# Shaping a nanobody against restriction endonuclease subunit S

Our target was restriction endonuclease subunit S from Alistipes.

Target sequence: MRLSSICALIDGEKKEGQQLCLDAKFLRGKSTGEYQQRGKFVHKGDNIILVDGENSGEVFTVPCDGYMGSTFKQLWVSSAMHLPYVLNFILFYKELLRKSKRGAAIPHLNKEIFYSLIIGMPPYREQQRISARIDELSQLFK

Starting nanobody, numbered sequentially along the chain: QVQLVETGGGLVQPGGSLRLSCTASGFTFSDHPMTWYRQAPGKQRELVAVITAENRYTNYTDSVRGRFTISRDNTKNMVYLQMNSLKPEDTAVYYCNVDELGSWGQGTQVTVSS

Here is the predicted structure of the unmutated complex.
């Protein structure tokens, strides 16, 4: 099954009003954040993916309500999928996504390659078991 | 080169129904998720609905959930929005979009008024 069959990259909903800016520095814990008066709003628990920059393809789960930075798109994943299973798949292929950039001109997410990636669709409970096992293994390699 | 043409808008009374259509060309339609947005006078465009590439999964903004249905026909390169139980707050220009390609059509006006 192609990723385009179970998820979408969307621009999100514009809002006005003071909110925290959820840029990559803040999401990595490298800043306390800045406030903005308008932007593309996301809720705690939403997923956003970097589409520009050296780390294109990196996915964050939003820790609090706020405006996503301009280098992001919202990643909507169907509730038919176990979200951690899909996020682990995307992380695994992050290097492939980055290597698809044309030369060194502008690093960005290759959305055509992203949507064309083939993800396995085992039953939902098996997706849960697989993602839990991956999490256990990644803790061992820290 | 990406072209999106919305049709089916009009004037309707509260509680009425409309079906919007969008014809897409200039890209491989079946490979892309599609979205509907709307823009009311003096407001920013807002997301209404999204559908995945294989016509399998959909999502909606809360204000239209249960009243609107997005669908697609990959053989005709068309995406649809069935709008039922229309309210005055649904008055807007409606646009279909393929977000990752950044192209917009002219939209189609929907006016809900008594």
């Amino acid at each position: 099954m192609r990723l385009s069959s179970i998820c979408a990259l969307i621009d999100g909903e514009k809002k006005e009003g003071q909110q925290l800016c959820l840029d990559a520095k803040f999401l990595r814990g490298k800043s306390t954040g800045e406030y903005q008066q308008r932007g593309k709003f996301v809720h705690k628990g939403d997923n956003i993916i970097l589409v520009d920059g050296e780390n294109s393809g990196e996915v964050f789960t939003v820790p609090c309500d706020g405006y996503m930075g301009s280098t992001f798109k919202q990643l909507w994943v169907s509730s038919a999928m176990h979200l951690p299973y899909v996020l682990n798949f995307i992380l695994f292929y992050k290097e492939l996504l980055r290597k698809s950039k044309r030369g060194a001109a502008i690093p960005h997410l290759n959305k055509e390659i992203f949507y064309s990636l083939i993800i396995g669709m085992p039953p939902y409970r098996e997706q849960q078991r697989i993602s839990a096992r991956i999490d256990e293994l990644s803790q061992l390699f820290k | 080169q990406v072209q999106l043409v919305e049709t089916g808008g009009g004037l309707v009374q509260p509680g009425g129904s409309l079906r919007l259509s969008c014809t897409a060309s200039g890209f491989t339609f079946s490979d892309h998720p599609m979205t509907w947005y709307r823009q009311a006078p003096g407001k920013q465009r807002e997301l209404v609905a999204v559908i995945t590439a294989e016509n399998r999964y959909t999502n909606y903004t809360d204000s239209v959930r249960g009243r609107f249905t997005i669908s697609r026909d990959n053989t005709k390169n068309m995406v649809y929005l069935q709008m039922n139980s229309l309210k005055p707050e649904d008055t807007a220009v409606y646009y279909c979009n393929v977000d990752e390609l950044g192209s917009w059509g002219q939209g189609t006006q929907v006016t809900v008024s008594s």

Every structure and outcome here was computed rather than measured, and real binding may differ.

## The CDR2 loop and its neighbours

We began with T52Q and E100I on the binder: predicted binding went far down against the starting design. T52 had nestled among the target's S5, I6, C7 and W76, hydrogen-bonding to the S5 backbone, while E100 had rested against target K111 and Y115. The variant could not be placed reliably. Glutamine may have been too long for the threonine's niche, but either swap could have been responsible.

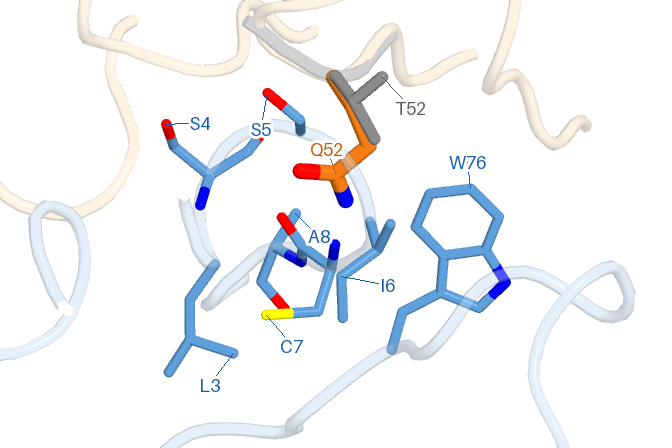
T52Q overlaid on the earlier pose, with the old side chain gray, the new one orange, and target residues including S5, I6, C7 and W76 blue. Only one of the repeated predictions is pictured each time, with dashes for its possible hydrogen bonds; the text counts only contacts that most of the models share.

When the binder underwent E54N, its complex was predicted to form more readily, and this became the current lead. Asparagine touched the target's S5 just as glutamate had. Elsewhere, the binder's T52 lost its hydrogen bond, its R56 left target M1, and its E46 approached the like-charged target E13. Those contacts did not explain the gain, though shedding a charge at the interface may have helped.

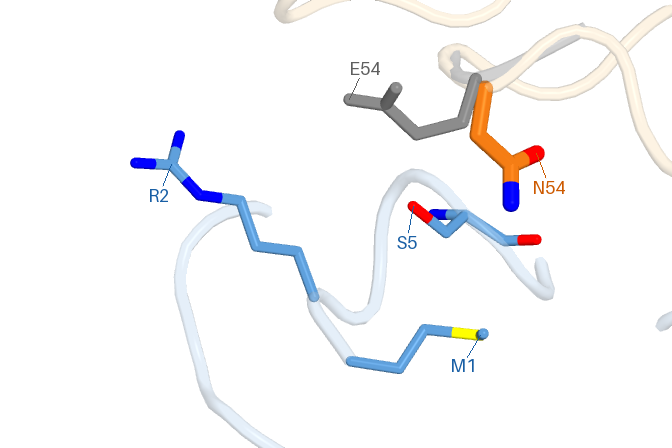
E54N beside the target's M1, R2 and S5.

Against the target, T52S with N54H made for a far worse predicted binder than the current lead. T52 had touched target S5, I6 and W76, and N54 had touched S5, but no dependable arrangement remained. Serine lacks threonine's methyl group and histidine is bulkier than asparagine, so a gap and crowding were both plausible.

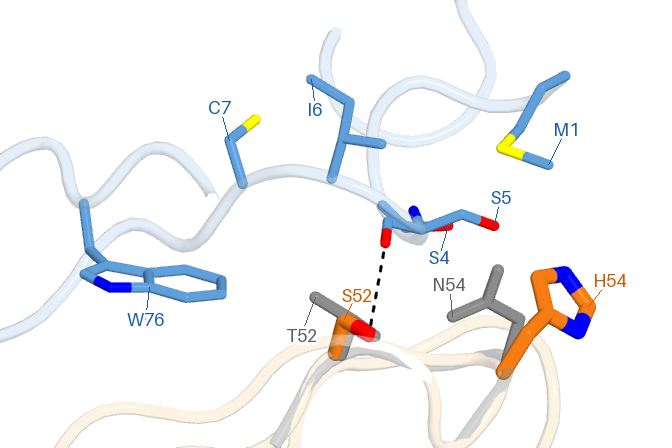
T52S and N54H near the target's S4, S5, I6 and W76.

## Around the target's Y115 and W76

When P33E and Y57K were introduced, the modelled complex was far weaker. The binder's P33 had sat against target S4, A8 and Y115, and its Y57 against target I6, S78, A80 and M121. The new contacts were uncertain, but both swaps brought charges to uncharged patches, which probably offered little return for the water they would displace.

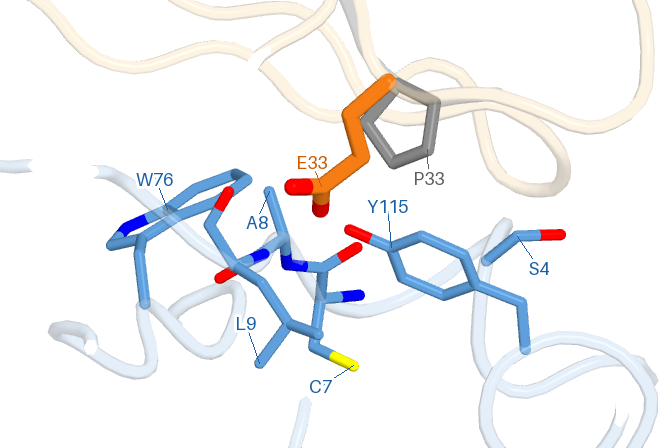
P33E overlaid on the earlier pose, near the target's S4, A8 and Y115.

The variant with P33R, N59R, D99W and E100H was predicted to bind far worse. Beyond the contacts of P33 and E100, it put at risk N59's contact with target W76, and D99's with target I10 and D11, including a hydrogen bond to the D11 backbone. Added bulk may have prevented a fit, but without a trustworthy structure no swap could be singled out.

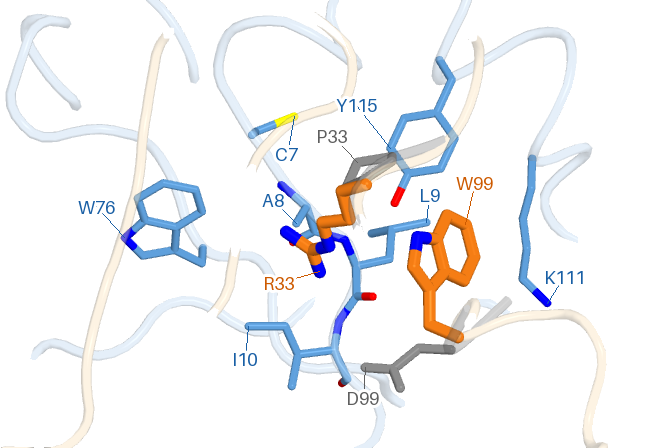
D99W and P33R overlaid on the earlier pose, near the target's A8, I10, K111 and Y115.

Next came H32F on the binder: predicted binding was about flat, and the current lead stayed. Histidine had made no steady target contact, whereas phenylalanine lay against the target's E112 and Y115. The binder's D31 backbone gained a hydrogen bond to target S4, but its L47 let go of target I10 and E13, and its D99 came near the like charge of target D11. Gains and losses may have cancelled.

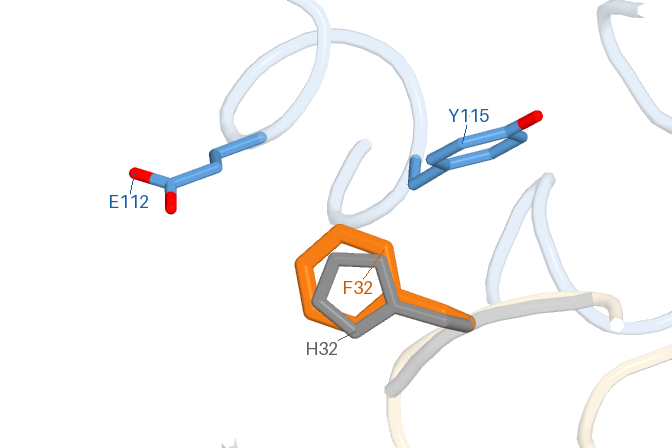
H32F beside the target's E112 and Y115.

With P33R and N59G, the complex was expected to form far less readily, and its geometry was unresolved. A long, charged arginine replaced the compact proline beside target A8 and Y115, while glycine removed the side chain that had leaned on target W76. Either could have unseated the binder.

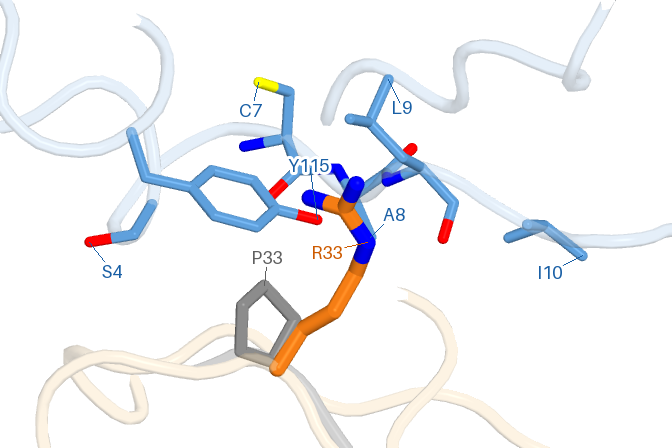
P33R overlaid on the earlier pose, near the target's S4, A8 and Y115.

V50F with E100A made for a far worse binder in the prediction. V50 had already reached the target's W76, so a phenyl ring may have lacked room, and alanine removed most of the side chain that had met target K111 and Y115. No credible placement emerged to separate those explanations.

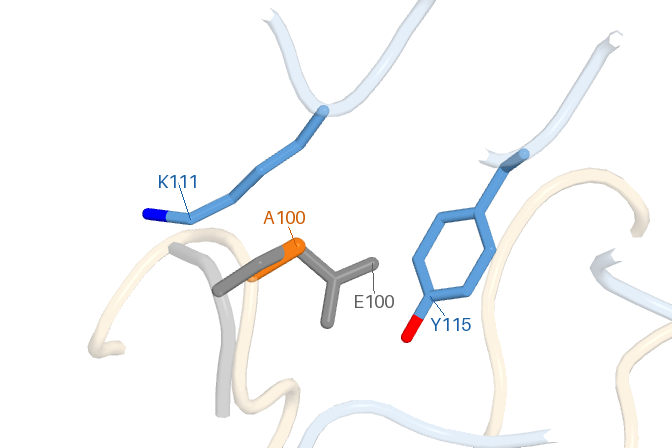
E100A overlaid on the earlier pose, beside the target's K111 and Y115.

## The CDR1 and CDR3 contacts

When D31N and D99A were introduced, the predicted complex was tighter, and both joined E54N in the current lead. At binder position 31, a salt bridge to target R2 became a hydrogen bond. A99 still touched target I10 and D11, though it lost the hydrogen bond to the D11 backbone.

Nearby, the binder's H32 and E100 gained hydrogen bonds to target E112 and Y115, respectively, its W104 reached target D11, and its E46 no longer sat close to target E13. Removing an acid from beside the acidic D11 may have helped, but neither swap was tested alone.

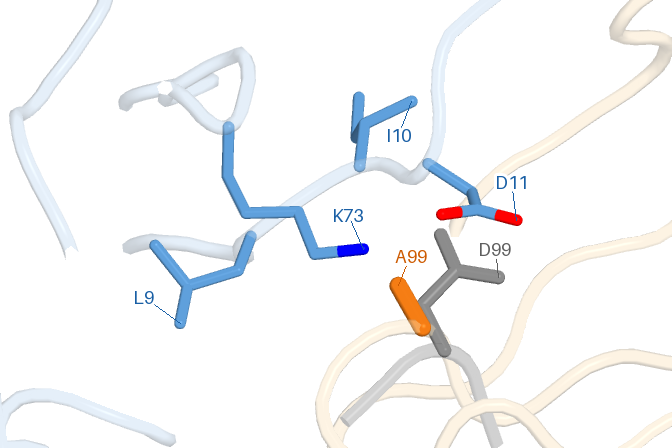
D99A beside the target's L9, I10, D11 and K73.

The L101F variant was predicted to bind about as well as the current lead and was not kept. Leucine had held no steady contact, and phenylalanine only grazed the target's E112, apparently too lightly to matter.

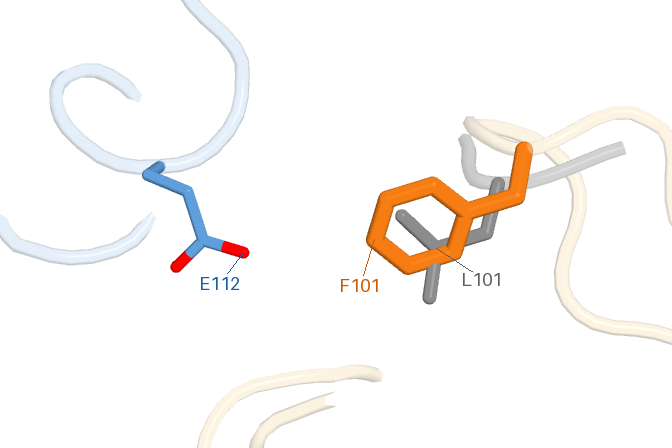
L101F beside the target's E112.

Then came N31S, P33N, T52P and T58S on the binder: computed binding went far down. N31 had hydrogen-bonded to target R2, P33 and T52 had fitted against the target's S4 to A8 stretch, and T58 had just brushed target W76. The new interface could not be defined. Moving proline out of one loop and into another may have reshaped both.

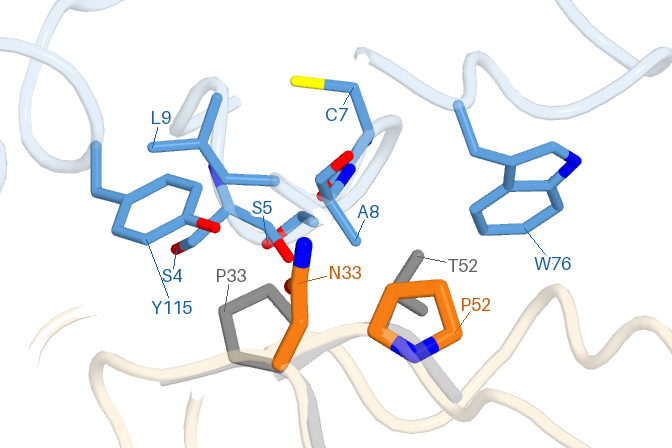
P33N and T52P overlaid on the earlier pose, near the target's S4, S5, A8, W76 and Y115.

When the binder underwent H32F and R56V, its complex was predicted to form less readily. F32 traded histidine's hydrogen bond to target E112 for contact with E112 and Y115, while position 56 had no steady partner before or after. The binder's Y37 and L47 also lost hydrogen bonds to target G12 and E13. Histidine now had a bond to lose, which might explain the difference from the earlier H32F design, although R56V could also have contributed.

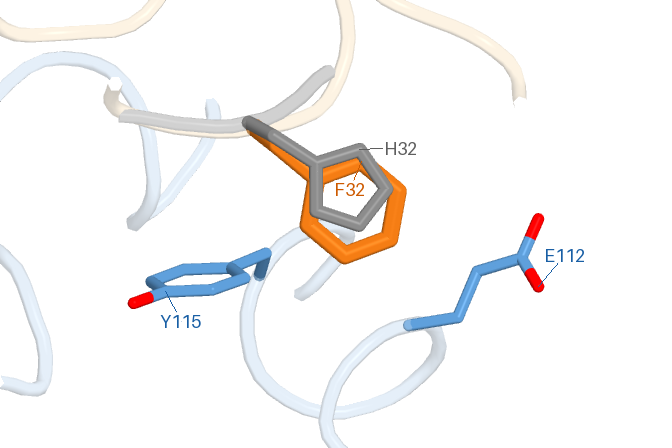
H32F with the target's E112 and Y115.

P33A alone made for a far worse predicted binder. Alanine kept the contact with target A8 but lost those with S4 and Y115, and the binder's neighbouring H32 lost its hydrogen bond to target E112. Here we could see the proline's role in isolation. Its ring probably both filled this space and stiffened CDR1, consistent with the steep decline of every design that replaced it.

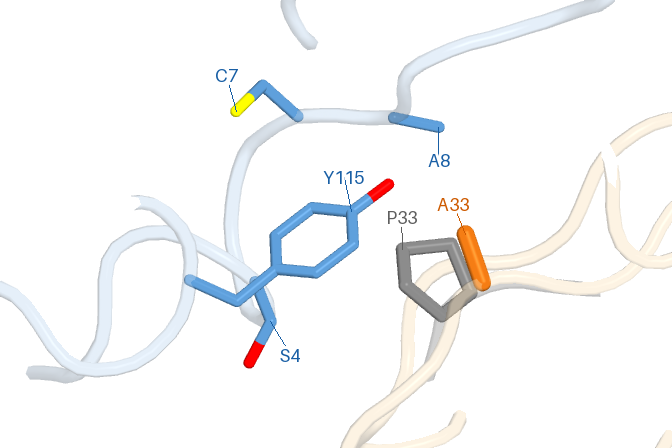
P33A among the target's S4, C7, A8 and Y115.

## The surfaces facing CDR2 and CDR3

When T52S, N54K, Y57R and A99V were introduced, the modelled complex was far weaker. Lysine brought a positive charge to the position facing target S5, and arginine brought another to the largely nonpolar patch around target I6, A80 and M121. The other swaps trimmed a side chain beside target W76 and enlarged one beside target I10. With the binder's position uncertain, the cause stayed open.

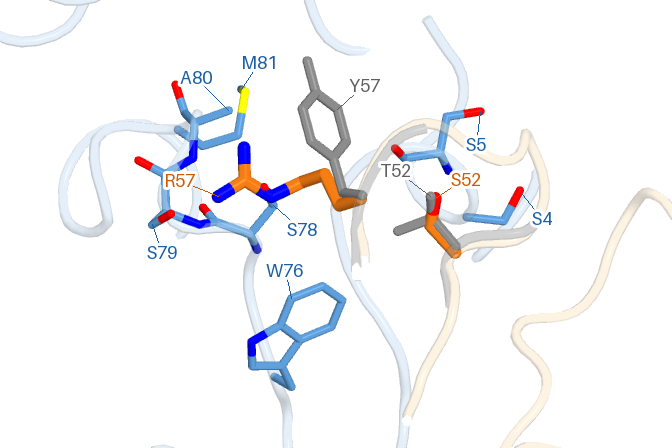
Y57R and T52S overlaid on the earlier pose, near the target's S5, W76, S78 and A80.

The A99L variant was predicted to bind worse. Alanine had touched target I10 and D11, whereas leucine reached L9, I10 and K73. Meanwhile, the binder's Y37 and L47 lost their hydrogen bonds to target G12 and E13, and its E46 again approached E13. The larger side chain may have shifted the binder without gaining enough in return.

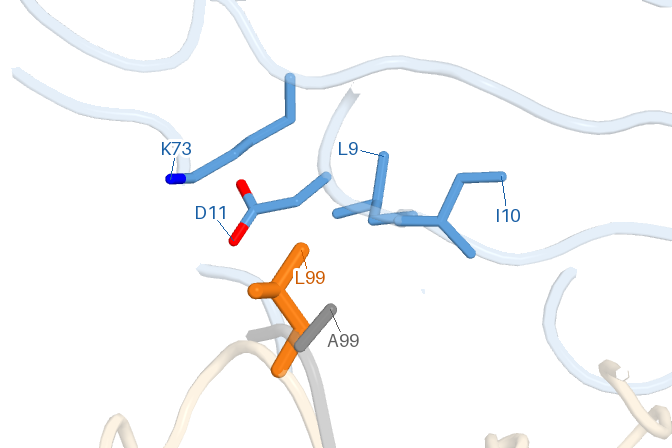
A99L beside the target's L9, I10, D11 and K73.

With Y57H on the binder, predicted binding went down against the current lead. Histidine kept target I6 and S78 and even hydrogen-bonded to S78, but it no longer reached A80 or M121. The binder's E46 also neared target E13. Tyrosine's broader coverage of this patch seemed to be worth more than the new bond.

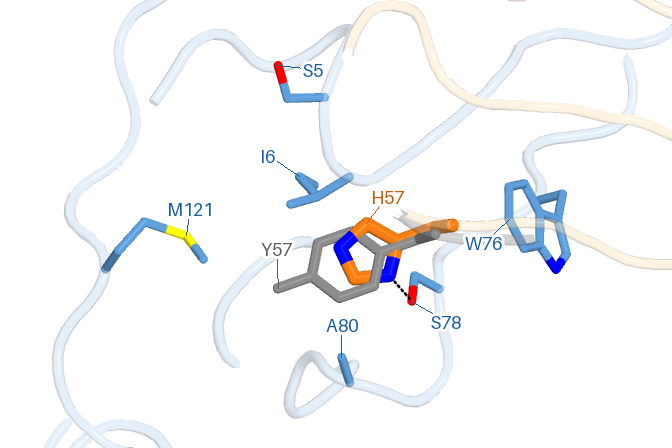
Y57H near the target's I6, S78, A80 and M121.

When the binder underwent H32F, R56V, E100G and L101F together, its complex was predicted to form more readily, and this became the current lead. E100 had lain against target K111 and Y115, hydrogen-bonding to Y115. G100 instead used its backbone to bond with the target's L9 backbone and K111, while F101, replacing a leucine with no steady partner, took over the contact with K111 and Y115. The binder's A99 backbone also bonded to Y115. F32 again exchanged its predecessor's hydrogen bond for contact with target E112 and Y115, and V56 stayed unengaged.

Remember that L101F alone had changed little, and H32F with R56V had hurt. Flexible glycine may have let CDR3 settle closer and made room for the phenylalanine, although E100G was never tested alone. The binder's Y37 and L47 lost their bonds to target G12 and E13 here too, so those losses could not by themselves account for the earlier declines.

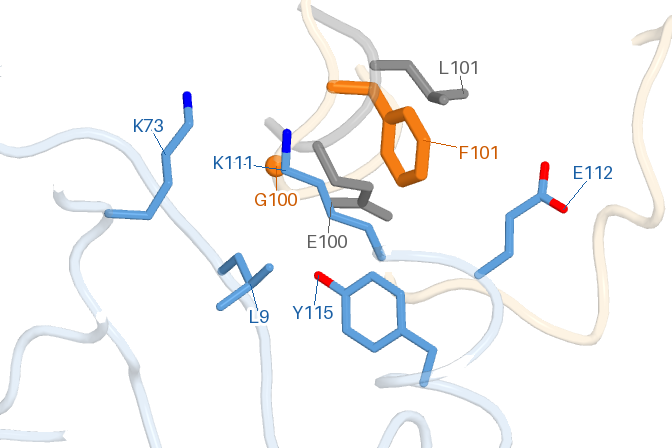
E100G and L101F near the target's L9, K73, K111, E112 and Y115.

## The whole interface

That design was the best overall, with a confidently modelled interface and far better predicted binding than the start. It carried D31N, H32F, E54N, R56V, D99A, E100G and L101F.

Final sequence: QVQLVETGGGLVQPGGSLRLSCTASGFTFSNFPMTWYRQAPGKQRELVAVITANNVYTNYTDSVRGRFTISRDNTKNMVYLQMNSLKPEDTAVYYCNVAGFGSWGQGTQVTVSS

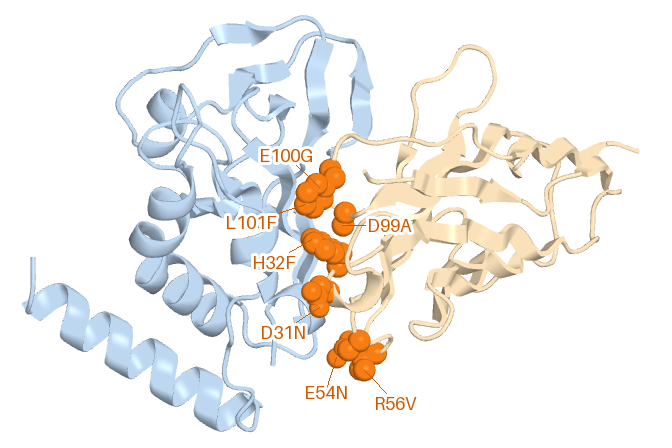
The whole final complex, with the target pale blue, the binder pale orange, and side chains that differ from the start as orange spheres.

So what did this target want? The predictions favored a binder that followed the target's S4 to L9 stretch closely and covered its W76 and Y115. The clearest evidence was for proline at binder position 33 and tyrosine at 57. The binder's V50, T52 and N59 surrounded target W76 and looked worth keeping, though they were only ever changed alongside other residues, and its A53 held target S4 through a backbone hydrogen bond.

The predictions also favored neutral asparagine over glutamate at binder position 54, and asparagine at 31 together with a small alanine at 99. Around target Y115, they favored phenylalanines at binder positions 32 and 101 when accompanied by glycine at 100. They disfavored replacing the binder's P33, shrinking Y57 to histidine or enlarging A99 to leucine, as well as every combination that put a charge at 33 or 57.